Q: How does a binder grip a surface where acidic and basic side chains lie among hydrophobic ones, when burying a charge without a partner is costly? The target is an archaeal methionine--tRNA ligase, and the binder is a nanobody, numbered sequentially along its chain.

Target sequence: MSVSEYERISFDKFEAVDLRVAKILDAEVHQSTRKPMYKLTLDLGELGKRTIVAGIGAFYGRDELIGKKIVVVANLAPRTIAGVVSDGMLLAAEDELNVSLIVPDKDAAPGSRIH

Starting nanobody: QVQLQESGGGSVQAGGSLTLSCAASGYTFNFYKLGWFRQAPGKENEGVAAIRIRDDKVTYADSVKGRFTISRDNAKDTVYLRMNSLKPEDTAIYYCASRSLEKEGPINNFYWGQGTQVTVSS

In silico complex, binder last:
């Protein structure tokens, strides 16, 4: 990306995004592909429980997901994905060959705000 | 709906060559990135090679650098993996995968083919 094409945003645009720690309570295979989507049940602490759909099955198995704490966008408008209402979006780092979930480095409670 | 169909797998002796093909089909869908992944029995999924559609930037896993070449036909939605100097360690199911450009959907949404078996005997 060239410097001339790198747009900057104002702080109020960043501040509008509500980022939270979420704990994965359950992960259920949701689309019968060889590398499945998951329907994740999330604990967001004070914000309650949420369901999201995430296409991370090629990179994560169900057992390593349960109990994992991740970062989610809590105020994203819900979307219907493959027949399920997805109420939020997880964050992941992606390079050319890998996907890696964004997680708190040290322990943080479900619902903790991220700045 | 995007569909990916791999072909070209099979059995070869160590030192041999194979070329895998991945044909993509879909409605009004543009790929952002196409790649090959592999999974050997009892092992985790491993990224092998990827090509970024915008500028044809290629990336290879260290384990295959110098031996494998990813390419695509710009006029077709087809990606190739030319595999030379094959080793028994290359034995795996090879999957074609694409990263969607859809603005809606789950984060990290990938479309995957059914896989094609490559077996390299010593």
């Amino acid at each position: 990306m060239s410097v001339s094409e790198y747009e900057r945003i104002s702080f109020d645009k960043f501040e509008a995004v509500d980022l939270r720690v979420a704990k994965i309570l359950d992960a259920e295979v949701h689309q019968s592909t060889r590398k499945p989507m998951y329907k994740l049940t999330l604990d967001l602490g004070e914000l309650g429980k949420r369901t999201i759909v995430a296409g991370i099955g090629a990179f994560y198995g169900r057992d390593e997901l349960i109990g994992k704490k991740i970062v989610v966008v809590a105020n994203l408008a819900p979307r219907t994905i493959a027949g399920v209402v997805s109420d939020g979006m997880l964050l992941a780092a992606e390079d050319e060959l890998n996907v890696s979930l964004i997680v708190p480095d040290k322990d943080a409670a479900p619902g903790s705000r991220i700045h | 709906q995007v569909q990916l169909q791999e072909s070209g797998g099979g059995s070869v002796q160590a030192g041999g060559s194979l070329t895998l093909s991945c044909a993509a089909s879909g409605y009004t869908f543009n790929f952002y990135k196409l790649g090959w992944f592999r999974q050997a029995p009892g092992k985790e999924n491993e990224g092998v090679a990827a090509i970024r559609i915008r500028d044809d930037k290629v990336t290879y896993a260290d384990s295959v650098k110098g031996r494998f070449t990813i390419s695509r036909d710009n006029a077709k939605d087809t990606v190739y993996l030319r595999m030379n100097s094959l080793k028994p360690e290359d034995t795996a199911i090879y999957y074609c995968a694409s990263r969607s450009l859809e603005k809606e959907g789950p984060i990290n949404n990938f479309y995957w083919g059914q896989g094609t078996q490559v077996t390299v005997s010593s």

A: It has to match shape and charge together. Every structure here is a model, and every verdict on binding is computed rather than measured. Each step mutates the working design, the best nanobody so far, and is compared with it.

Q: What happens with T59->W + I107->W, in CDR2 and CDR3?

A: The predicted effect is negative. Binder T59 rests against target E96 and L97, whereas tryptophan keeps only E96. W107 settles against target A54, which isoleucine only grazed, but framework hydrogen bonds to target R34 and K35 disappear. The starting design stays.

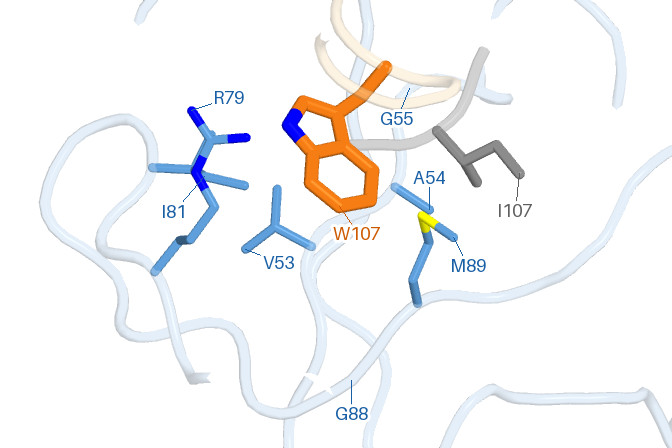
I107->W near target A54, G55 and M89, with the old side chain gray, the new one orange and target residues blue. These views use one predicted model apiece and draw its polar contacts as dashes; the discussion ignores those that don't recur across predictions.

Q: And I107->N + F110->Y, both in CDR3?

A: This step is predicted to be neutral and is not kept. Tyrosine preserves the ring's contacts with target F59, E94 and V99 and adds a hydrogen bond to E94. N107 makes little contact, and the same framework hydrogen bonds are lost, perhaps offsetting the gain.

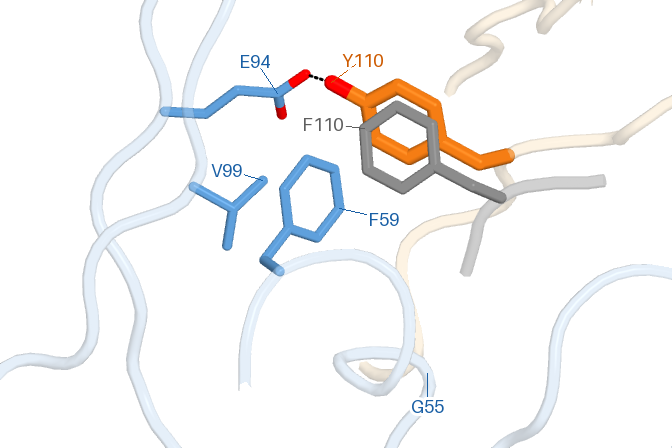
F110->Y beside target F59, E94 and V99.

Q: What about exchanging basic residues in CDR1 and CDR2, K33->R + R54->K?

A: That is expected to be a stronger binder, and it becomes the working design. Like lysine, R33 forms a salt bridge with target E94 and a hydrogen bond to the D95 backbone. Its broader guanidinium group also reaches the backbone of target E96, and it packs against that residue. K54 merely brushes target M1, so R33 seems the likelier contributor, though neither mutation is isolated.

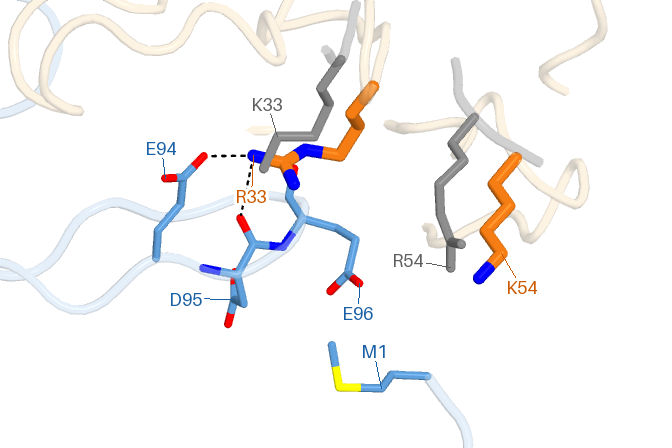
K33->R + R54->K with target M1, E94, D95 and E96.

Q: How does N108->L + F110->Y fare in CDR3?

A: It is predicted to be beneficial, and both mutations carry forward. Binder N108 hardly met the target, while leucine lies against target E94 and V99. Y110 again adds its hydrogen bond to E94. Together they plausibly cover a nonpolar patch while giving the carboxylate a polar partner.

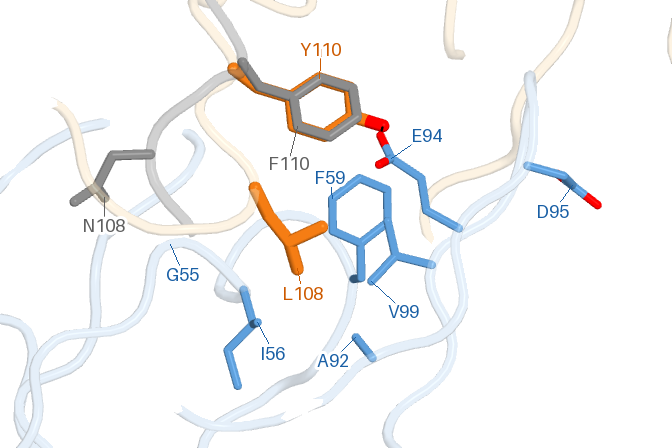
N108->L + F110->Y among target F59, E94 and V99.

Q: What comes of T59->G + P106->L?

A: A weaker binder is expected. Glycine has no side chain to maintain threonine's packing against target E96 and L97. In CDR3, leucine trades proline's contacts with target M37 and I81 for R79, and binder E104 loses its backbone hydrogen bond to that arginine.

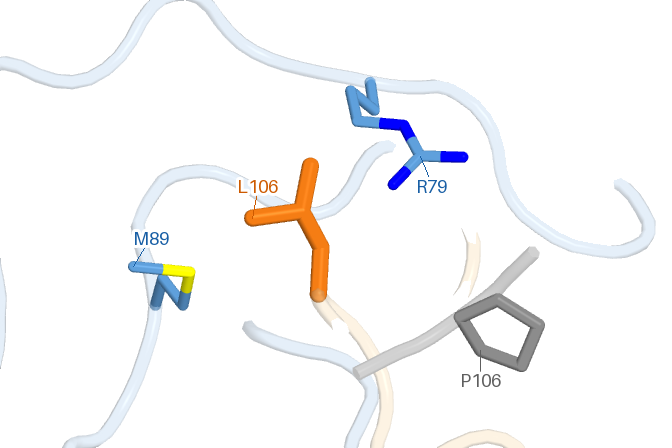
P106->L near target R79 and M89, with the old binder laid onto the new pose.

Q: Suppose the step is R33->I + G105->P?

A: The predicted effect is negative. Isoleucine still touches target E96 but cannot supply arginine's salt bridge or hydrogen bonds. In CDR3, proline meets target M89, while the backbone hydrogen bonds from binder positions 104 and 105 to target R79 vanish.

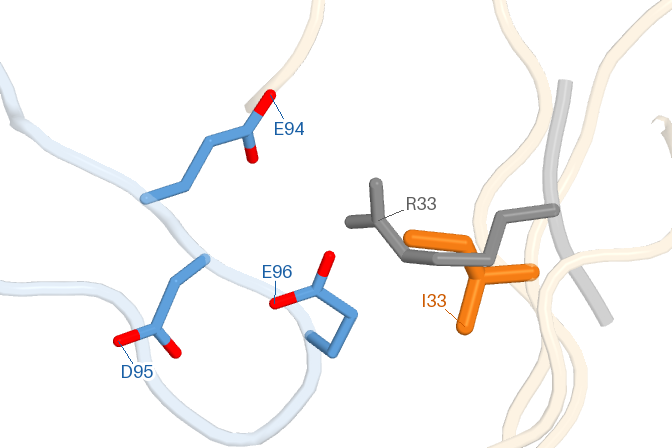
R33->I beside target E94, D95 and E96.

Q: And R33->A + K103->E?

A: That pair is predicted to be deleterious. Alanine scarcely reaches target E96 and gives up the salt bridge to E94. In CDR3, E103 loses the backbone hydrogen bond that lysine made to target R79. Binder Y32 picks up contacts with target E96, apparently too little to compensate.

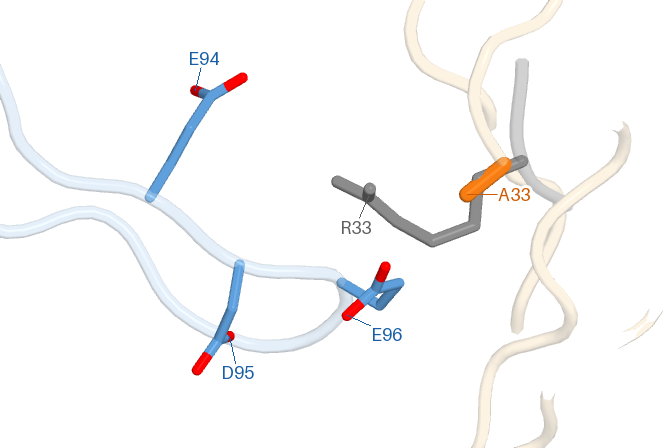
R33->A beside target E94, D95 and E96.

Q: What do two aromatics do, R33->Y + G105->W?

A: They are expected to give a weaker binder. Tryptophan spreads across target L76, R79, I81 and M89, but backbone hydrogen bonds to R79 are lost. Y33 retains only packing against target E96. The added surface does not seem to repay the missing polar contacts.

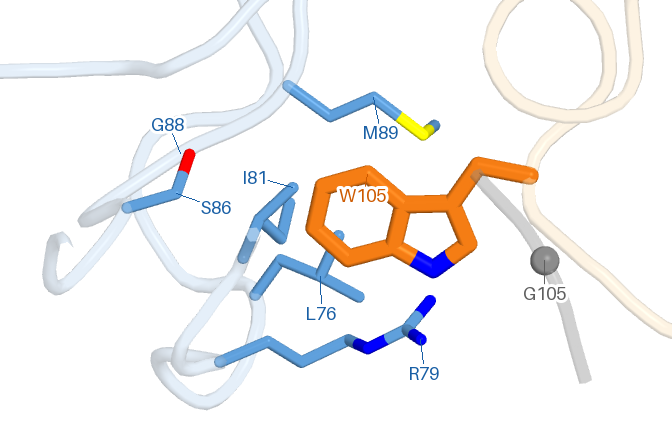
G105->W among target L76, R79, I81 and M89, with the old binder laid onto the new pose.

Q: How about R33->K + Y110->L?

A: The predicted effect is strongly negative. Lysine keeps the salt bridge to target E94 but lets go of E96. L110 holds only target F59, losing E94 and V99, and binder L108 also leaves V99. Since the starting design already had K33, the size of the drop hints that the ring matters.

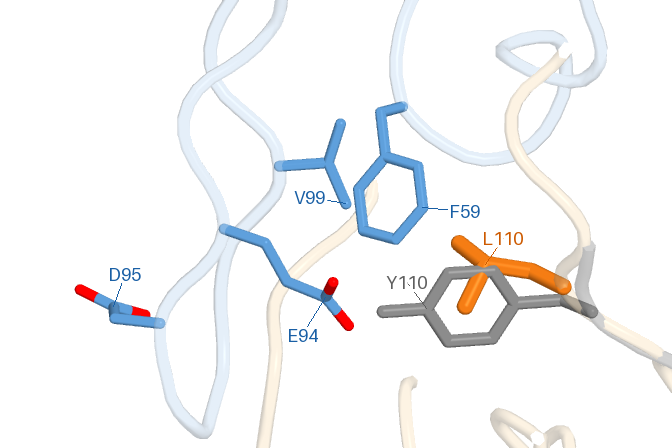
Y110->L beside target F59, E94 and V99.

Q: What of the conservative pair T59->V + K103->R?

A: It is predicted to be deleterious. Valine, similar in shape to threonine, preserves the contacts with target E96 and L97. R103 loses lysine's backbone hydrogen bond to target R79 and finds no steady partner. That loss may contribute, but the contacts explain little else.

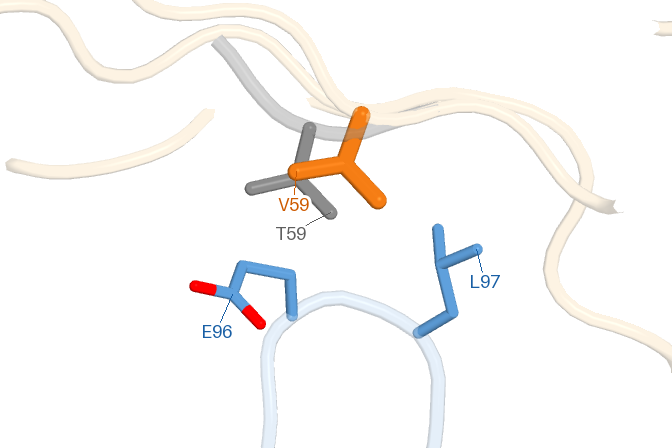
T59->V beside target E96 and L97.

Q: And R99->L + I107->T, within CDR3?

A: This is expected to be a weaker binder. T107 keeps isoleucine's contact with target M89, adds L90 and forms a backbone hydrogen bond with G55. However, leucine removes the salt bridge and packing between binder R99 and target E94, which probably outweighs those gains.

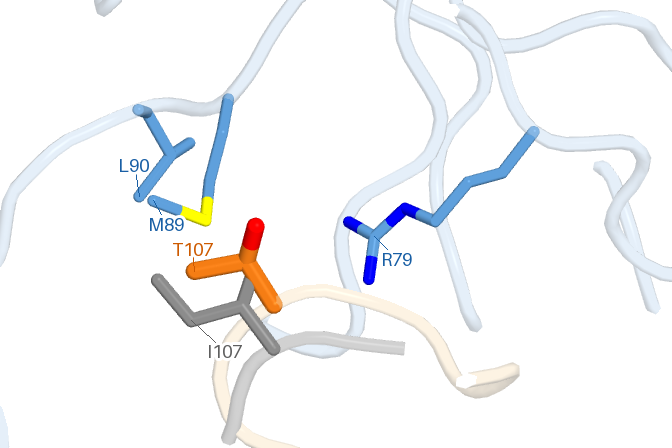
I107->T near target R79, M89 and L90.

Q: What follows from R33->D + T59->L?

A: A much weaker binder is predicted. Aspartate removes the salt bridge and brings negative charge toward target E94, D95 and E96, where repulsion is likely. L59 keeps target L97 but not E96, and binder Y110 loses its hydrogen bond to target E94 and its contact with V99.

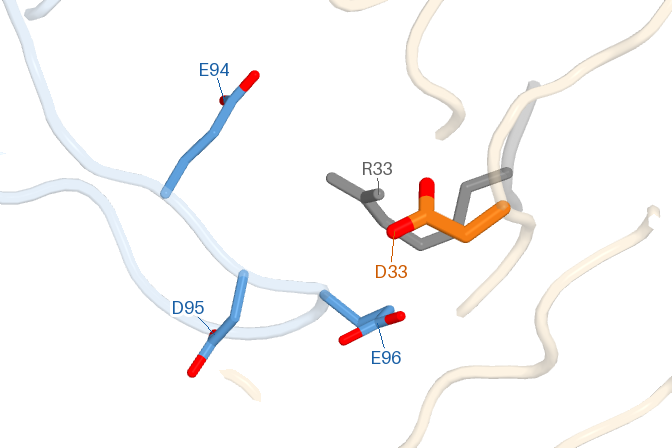
R33->D beside target E94, D95 and E96.

Q: And from T59->Y + R99->N?

A: That step is predicted to be strongly deleterious. N99 offers target E94 a neutral hydrogen bond in place of a salt bridge, and Y59 loses threonine's contact with target L97. Both replacements of binder R99 fit a preference for positive charge, though each comes with another mutation.

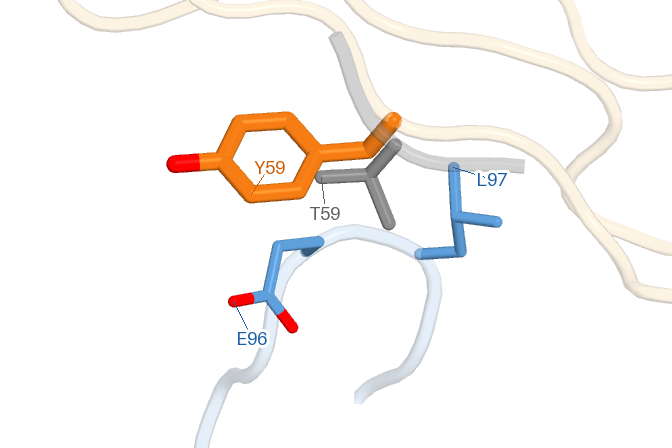
T59->Y beside target E96 and L97.

Q: What if CDR3 takes two charges, L108->R + Y110->D?

A: The predicted effect is large and negative. R108 has no stable contact and D110 only skims target R34, so their packing on target F59, E94 and V99 is gone. Binder R33 also loses its salt bridge to E94, suggesting that these contacts support one another.

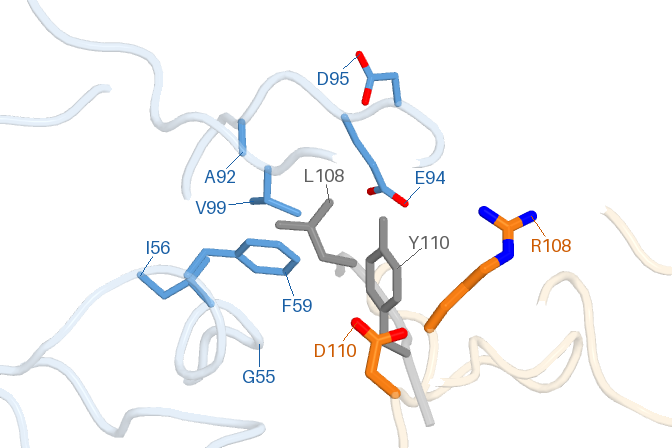
L108->R + Y110->D with target F59, E94 and V99.

Q: How does P106->E + I107->N turn out?

A: The predicted effect is positive, and both join the working design. Where proline lay against target M37 and I81, glutamate forms a salt bridge with target K35. N107 keeps the contact with target M89 and hydrogen-bonds to the L90 backbone. It lacked that bond in its earlier appearance, so its value may depend on its neighbors.

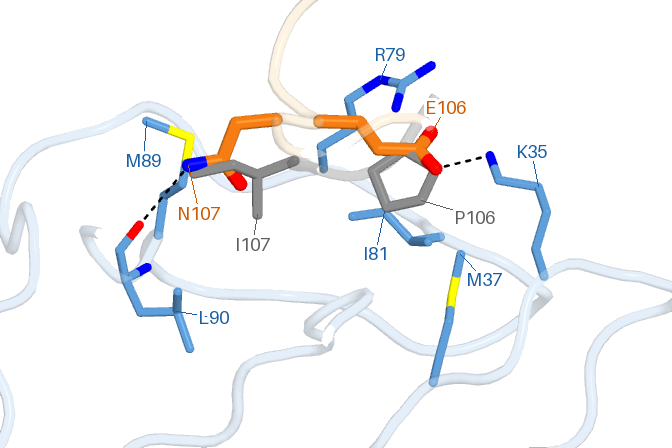
P106->E + I107->N among target K35, M37, I81, M89 and L90.

Q: What about N107->F + Y110->N?

A: It is expected to be a far weaker binder. F107 gives up target M89 and the hydrogen bond to L90, making only glancing contacts. N110 abandons target F59, E94 and V99, a patch that a small amide is probably unable to cover.

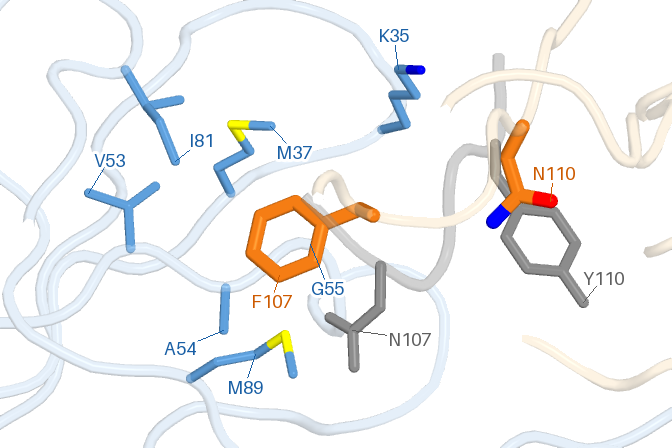
N107->F + Y110->N with target K35, V53, G55, I81 and M89.

Q: And R33->Y + E104->Y?

A: The pair is predicted to be highly deleterious. Y33 again lacks arginine's polar bonds to target E94, D95 and E96. In CDR3, Y104 loses glutamate's backbone hydrogen bond to target R79. Framework W112 also comes away from target R34 and P36.

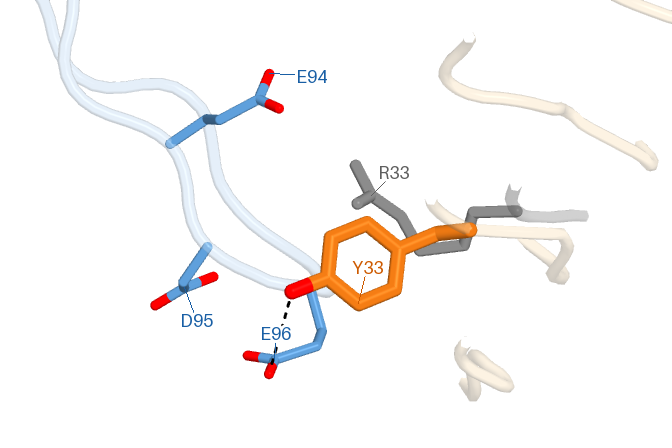
R33->Y beside target E94, D95 and E96.

Q: What does V58->T + E102->A do, in CDR2 and CDR3?

A: It is predicted to be beneficial and becomes the working design. Neither position has a steady target contact before or after, and binder V2 loses a backbone hydrogen bond to target R34. The contacts do not explain this gain.

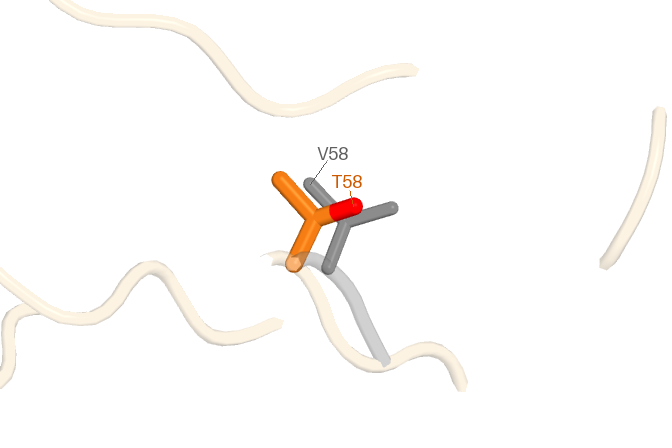
V58->T, with no target residue close enough to be drawn.

Q: And G105->R + Y110->L?

A: The predicted effect is strongly negative. Unlike the lightly touching glycine, R105 presses against target L76 and R79 and bonds to the A77 backbone, but it puts positive charge beside R79. L110 again keeps only target F59. The pose shifts, and binder E104 loses a salt bridge to target R79.

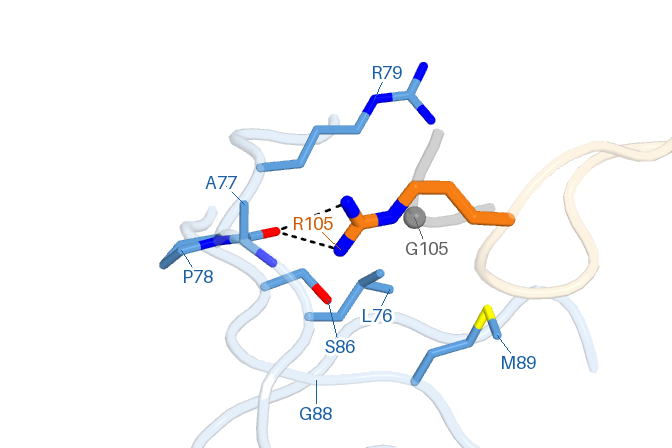
G105->R near target L76, A77 and R79.

Q: Which design comes out best overall?

A: The one carrying K33->R + R54->K + V58->T + E102->A + P106->E + I107->N + N108->L + F110->Y. It is expected to be a much stronger binder than the start, and its interface is confidently predicted.

Final nanobody: QVQLQESGGGSVQAGGSLTLSCAASGYTFNFYRLGWFRQAPGKENEGVAAIRIKDDKTTYADSVKGRFTISRDNAKDTVYLRMNSLKPEDTAIYYCASRSLAKEGENLNYYWGQGTQVTVSS

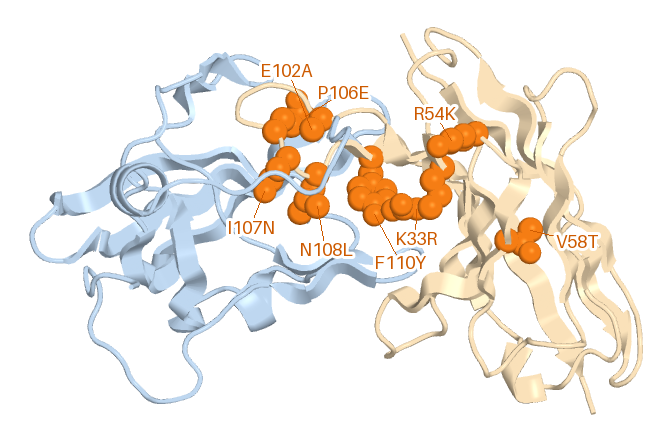
The final complex, with the target pale blue, the binder pale orange and side chains that differ from the start as orange spheres.

Q: So what does this target want from a binder?

A: With the caution that every mutation comes paired, the predictions favor arginines at binder positions 33 and 99, facing target E94. They favor tyrosine at 110, covering target F59 and V99 while hydrogen-bonding to E94, with leucine at 108 alongside. Binder T59 fits against target E96 and L97, and framework W112 covers target P36, A58 and F59. On the basic side, binder E104 and E106 pair with target R79 and K35 respectively, while binder N107 bonds to the target's L90 backbone.

The predictions disfavor designs that remove the positive charge at binder 33 or 99, drop the ring at 110, replace T59 or put larger residues at 105. Extra packing generally appears to be a poor trade for a matched salt bridge.